Student: A tyrosine stands out amid the acidic tail of this target, a GyrI-like small molecule binding domain-containing protein from Schleiferilactobacillus.

The target is: MAEIKDVGAMRMIGYPYLPTMMDGNGSFYSAWEEFMHSDAPKQLDAHQTGEKNRTALIVFSPYSFVYYIGSLFPVGTKSFGDFVTFDLPDSKAAVHTEPADTVIYQIGVNQGIERLMKQFTEAELEIPKHLALTSHPYLVQRWDLDDQSQVHDHSGIMYIGEEQDSHPDEYDD

The starting minibinder is: MKELDMFAEGLLMLARQEKKPQPEIPYHKRFVRKEYPKLKKKVKEAEEEAKKESPELQKKNAKYFKIFYEILKEVKEILNQ

Backbone model:
Amino acid sequence: MAEIKDVGAMRMIGYPYLPTMMDGNGSFYSAWEEFMHSDAPKQLDAHQTGEKNRTALIVFSPYSFVYYIGSLFPVGTKSFGDFVTFDLPDSKAAVHTEPADTVIYQIGVNQGIERLMKQFTEAELEIPKHLALTSHPYLVQRWDLDDQSQVHDHSGIMYIGEEQDSHPDEYDD
Amino acid sequence: MKELDMFAEGLLMLARQEKKPQPEIPYHKRFVRKEYPKLKKKVKEAEEEAKKESPELQKKNAKYFKIFYEILKEVKEILNQ
């Protein structure tokens, strides 16, 4: 099911990765495998006051992005351990939610985005043409867990901000 | 050059997060401190490869390297705060 709705402010707590750290297929598979086999999921869940989740957040700029692996928390959750934070604002977003039984991180980042964009296009949602050039250049892949730490839902979330000025100073290629 | 540009800009994005109020432990700064030497090495290697190009292309590329060294300087300044 795909729809545009208001999403509340949230805090990502997790680990950052740069685009050069992708595996050969354009995914963060090795980063996810390391995360899932570390103490990080247990630490995140122990501090969670909202719904347990595993989340990838992509923060775009016109020239790059940062990829976060972690969990979404209520605004104001105090950071802990070696995790970094990124605060997501209140915003409109295009959201696609479907049943899921596992976290999917084996496919390329671009492939995941394309699959999500197809859902929004098929639902005829009005979404930004250039996410990186908006005031909310964020894409979220969230898997929600039950009390037994079993995945039950996946949500793809594309933020809808205001269009920004184009690149005032571009690099020559 | 696109891969190097993405690395440099991404690292700068993370370094600038440390200018915002943070808990006592500078979490982004630790990551940036680990990755900064890798970026510096890649910039130097790319510059050496660029010397193999024509004089016209070298002159065109010089502005990219100026930008990369400005990024390295800003990141280093943030790391030293």

How are its mutations judged?

Tutor: All structures and effects on binding here are computed predictions, not laboratory measurements. Each design is compared with the parent, the best so far.

Student: Glu3, in the binder's first helix, touches target Thr20. What about phenylalanine in its place?

Tutor: That is far inferior by the score. No reliable pose emerges; perhaps the ring is too bulky there.

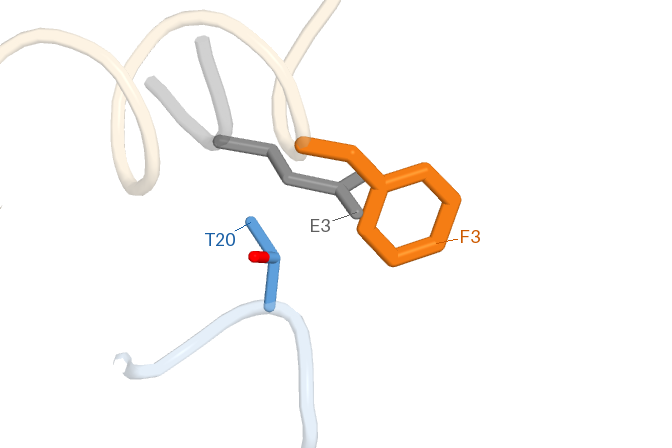
Phenylalanine (orange) in place of Glu3 (gray), with target Thr20 (blue). Each close-up shows one of several predicted models, with close polar atoms joined by dashes; a bond that most other predictions lack is treated as absent in the text.

Student: And tryptophan in place of Leu14, which rests against target Pro16, Leu18 and Val66?

Tutor: By the score it is inferior. The binder's placement becomes uncertain, possibly because this hydrophobic patch has too little room for tryptophan.

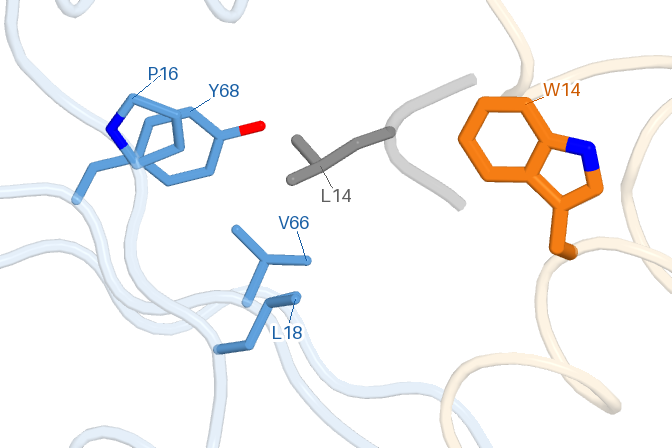
Tryptophan in place of Leu14, overlaid on the parent's pose, with target Pro16, Leu18 and Val66.

Student: In the second helix, Tyr27 lies along target Gly81 through Val84, hydrogen bonding to Gly81's backbone. Arginine in its place?

Tutor: The design is far inferior, with no dependable pose. That stretch may prefer a flat ring to a flexible, charged chain.

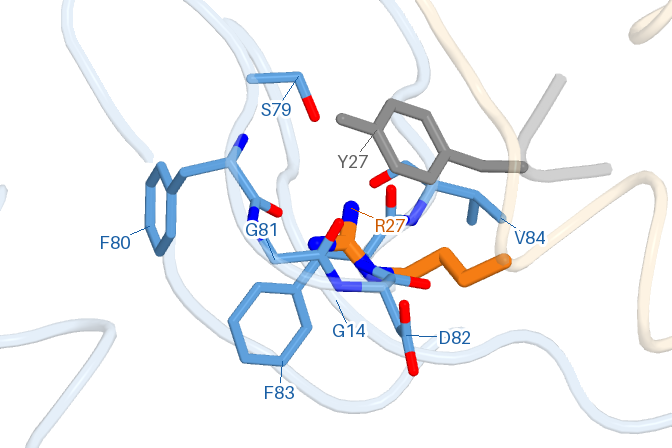
Arginine in place of Tyr27, overlaid on the parent's pose, with target Gly81 through Val84.

Student: What about isoleucine in place of Glu35, which touches target Met21?

Tutor: It scores as inferior. The complex is too uncertain for contacts to explain why.

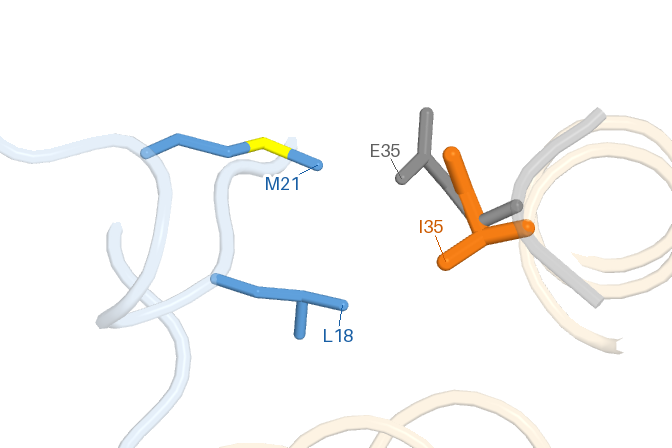
Isoleucine in place of Glu35, with target Leu18 and Met21.

Student: Arg30 forms a salt bridge with target Asp82. What does valine do in its place?

Tutor: The score is about level, so the parent stays. Valine finds no steady partner, and binder Tyr27 loses target Val84. The bridge appears dispensable.

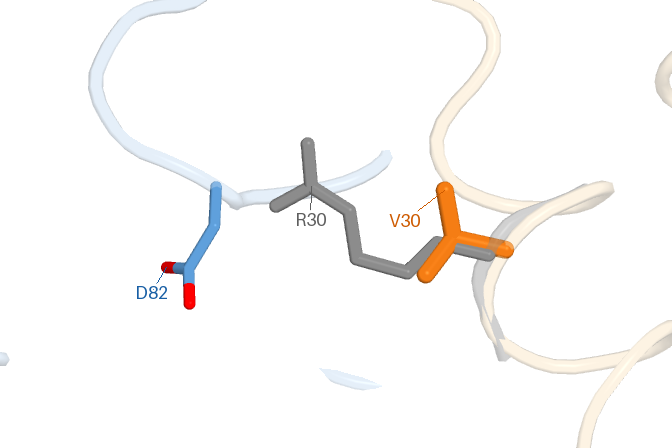
Valine in place of Arg30, with target Asp82.

Student: And histidine in place of Glu3, against target Thr20?

Tutor: Far inferior by the score, and without a trustworthy pose. Both rings fare badly, suggesting that glutamate's charge or flexibility matters here.

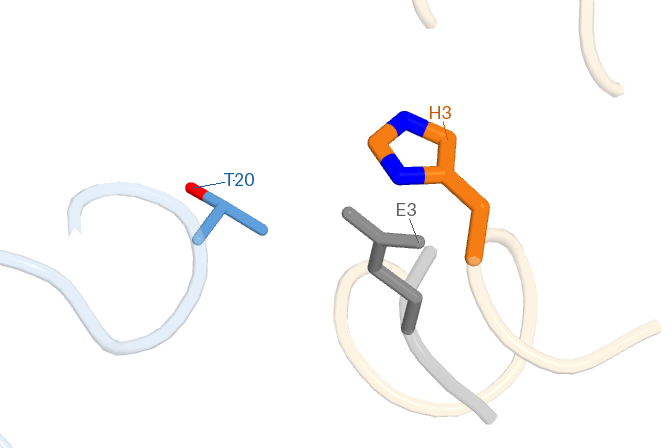
Histidine in place of Glu3, overlaid on the parent's pose, with target Thr20.

Student: Asp5, in the first helix, only grazes target Tyr63 and Tyr171, the tail tyrosine. Leucine in its place?

Tutor: This design is far superior and becomes the parent. Leucine settles against both tyrosines, whose rings probably suit hydrocarbon better than a carboxylate. Binder Glu9 gains hydrogen bonds to target Ser61 and the Tyr63 backbone, while Arg30 loses its bridge.

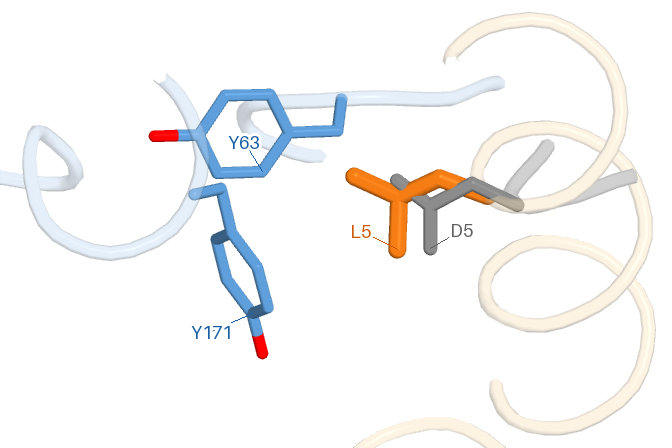
Leucine in place of Asp5, with target Tyr63 and Tyr171.

Student: Loop residue Ile25 has no steady contact, while His28 touches target Val84 and hydrogen bonds to Tyr68. What about asparagine in place of Ile25 and leucine in place of His28?

Tutor: Together they are far superior by the score, and both carry forward. Asn25 hydrogen bonds to the backbone of target Phe83, Leu28 keeps the Val84 contact, and binder Gln17 takes over bonding to Tyr68. Binder Tyr27 trades target Gly81 for Tyr15. Polar and nonpolar partners may be better matched, though neither mutation can be credited alone.

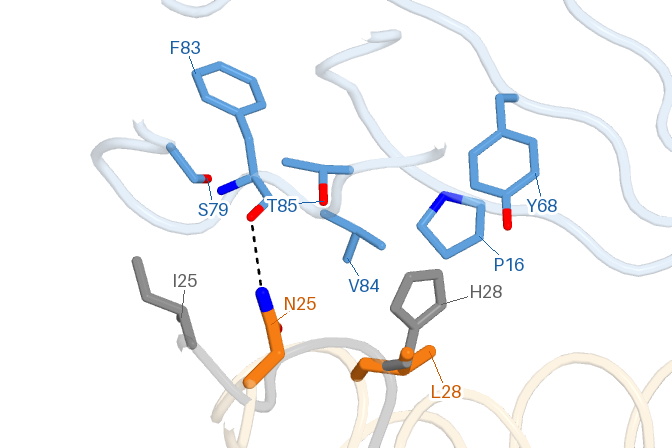
Asparagine in place of Ile25 and leucine in place of His28, with target Tyr68, Phe83 and Val84.

Student: Glu9 now hydrogen bonds to target Ser61 and the Tyr63 and Ser64 backbones, while Glu35 touches target Leu18 and Met21. Leucine in place of Glu9, with methionine in place of Glu35?

Tutor: That pair is far inferior. Met35 keeps the same neighbors, and Leu9 meets target Tyr63 and Tyr171, but its side chain cannot hydrogen bond. Binder Leu5 loses Tyr63, and Asn25 its bond. The lost polar contacts are a plausible cause, although either mutation could contribute.

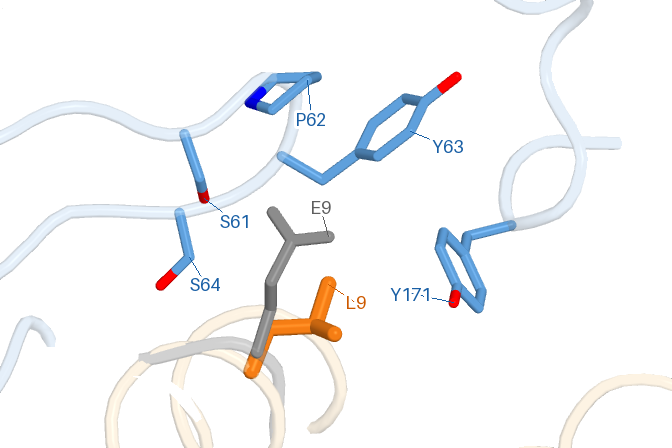
Leucine in place of Glu9, with target Ser61, Tyr63, Ser64 and Tyr171.

Student: Phe7 leans on target Leu18 and Thr20, and Gly10's backbone bonds to target Ser64. Aspartate in place of Phe7, with alanine in place of Gly10?

Tutor: The result is inferior by the score. Asp7 bonds to Thr20's backbone but lacks the Leu18 contact, Ala10 touches target Pro19, and binder Glu9 loses its bonds to Ser61 and Tyr63. Lost hydrophobic cover or crowding by the new methyl could be responsible.

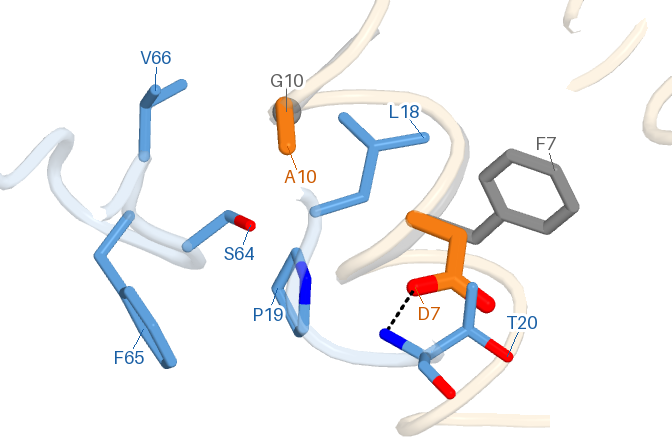
Aspartate in place of Phe7 and alanine in place of Gly10, with target Leu18, Pro19, Thr20 and Ser64.

Student: In this parent, Ile67 on the third helix makes no lasting contact. Arginine in its place?

Tutor: It is superior, giving a new parent. Arg67 lies against target Tyr171, and its positive charge probably suits both the ring and the acidic tail. The gain comes despite binder Glu9 losing target Ser61.

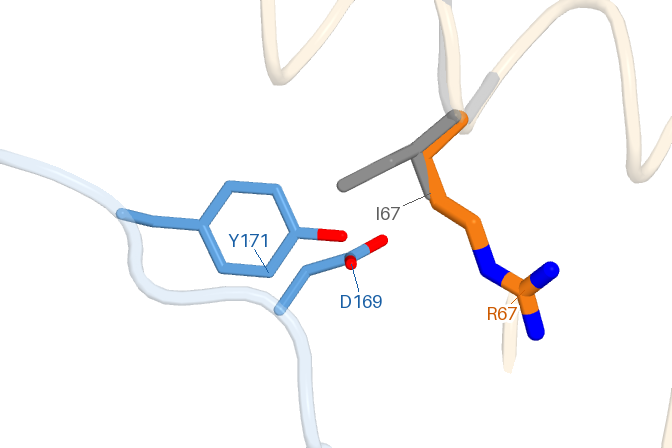
Arginine in place of Ile67, with target Asp169 and Tyr171.

Student: Lys63 and Tyr64 of the binder touch target Tyr171 and bond to the backbones of Glu170 and Asp172, respectively. Isoleucine in place of Lys63, with tryptophan in place of Tyr64?

Tutor: This design ranks as inferior. Ile63 touches Glu170 and Trp64 touches Tyr171, but both hydrogen bonds disappear, which may loosen the modelled hold on the tail.

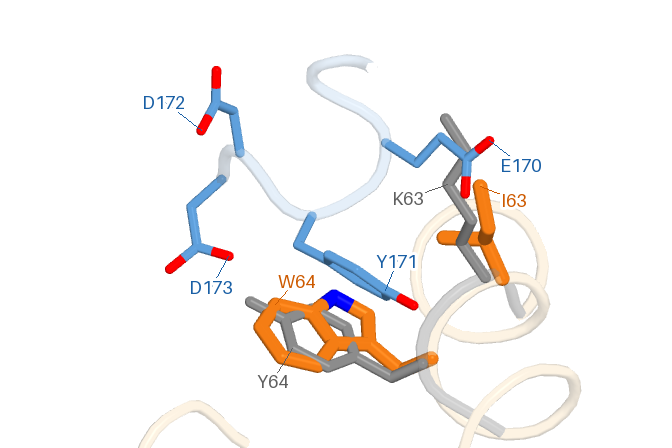
Isoleucine in place of Lys63 and tryptophan in place of Tyr64, with target Glu170 through Asp173.

Student: Met6 touches target Pro19 and Ser64, its backbone bonding to the latter, and Phe31 covers target Leu18 and Met21. Serine in place of Met6, with leucine in place of Phe31?

Tutor: The score is essentially unchanged, and neither is kept. Ser6 adds a hydrogen bond to Ser64, while Leu31 only brushes target Pro16 and Met21. The added bond may offset the lost packing.

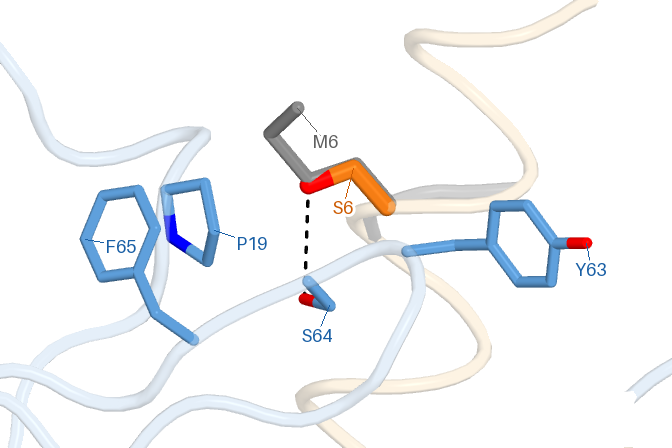
Serine in place of Met6, with target Pro19 and Ser64.

Student: What about glutamine in place of Met13, which nestles among target Val59, Ser61, Phe65 and Val66?

Tutor: That is inferior by the score. Glutamine keeps both valines and bonds to Val59's backbone, but loses Ser61 and Phe65. This largely nonpolar spot seems to prefer methionine.

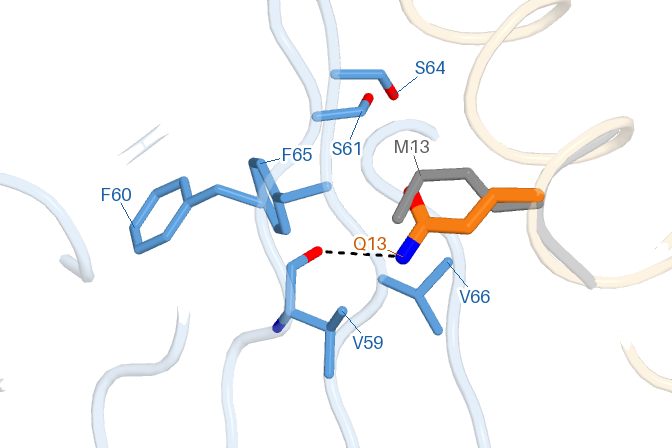
Glutamine in place of Met13, with target Val59, Ser61, Phe65 and Val66.

Student: Tyr27 now sits against target Tyr15, Asp82 and Val84. How does arginine in its place fare in this parent?

Tutor: It comes out far inferior. Arginine touches Asp82 and bonds to target Gly81's backbone, but loses Tyr15 and Val84. A nearby opposite charge apparently cannot replace the ring's packing.

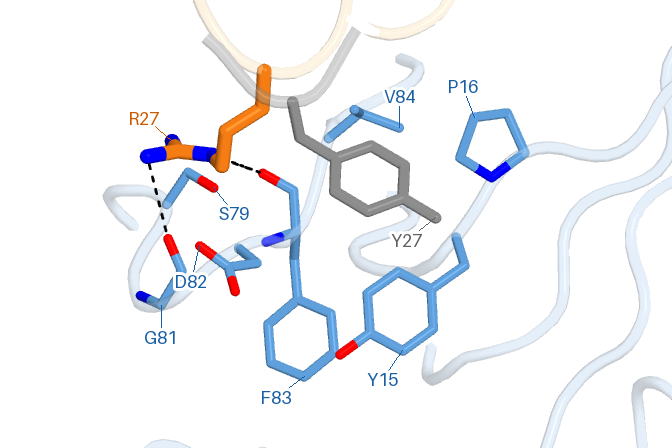
Arginine in place of Tyr27, with target Tyr15, Gly81, Asp82 and Val84.

Student: Which design is best overall?

Tutor: The one carrying Leu5, Asn25, Leu28 and Arg67. It is far superior to the start by the score, with a confidently predicted interface.

Its sequence is: MKELLMFAEGLLMLARQEKKPQPENPYLKRFVRKEYPKLKKKVKEAEEEAKKESPELQKKNAKYFKRFYEILKEVKEILNQ

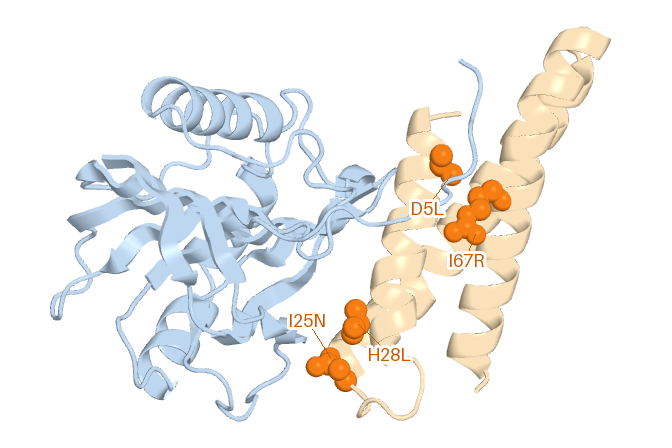
The final complex, target pale blue and binder pale orange, with mutated side chains as orange spheres.

Student: So what does this target want from a binder?

Tutor: The predictions favor nonpolar side chains along the first helix: Leu5 against target Tyr63 and Tyr171, and Met13 and Leu14 around target Val66. They favor aromatic Tyr27 and, as a pair, Asn25 and Leu28 beside target Phe83 and Val84. For the acidic tail they prefer Arg67, alongside the hydrogen bond donors Lys63 and Tyr64.

They disfavor rings at binder position 3, glutamine at 13, tryptophan at 14, arginine at 27 and isoleucine at 35. Keeping Phe7, Glu9 and Gly10 also looks prudent, though that evidence comes only from paired mutations.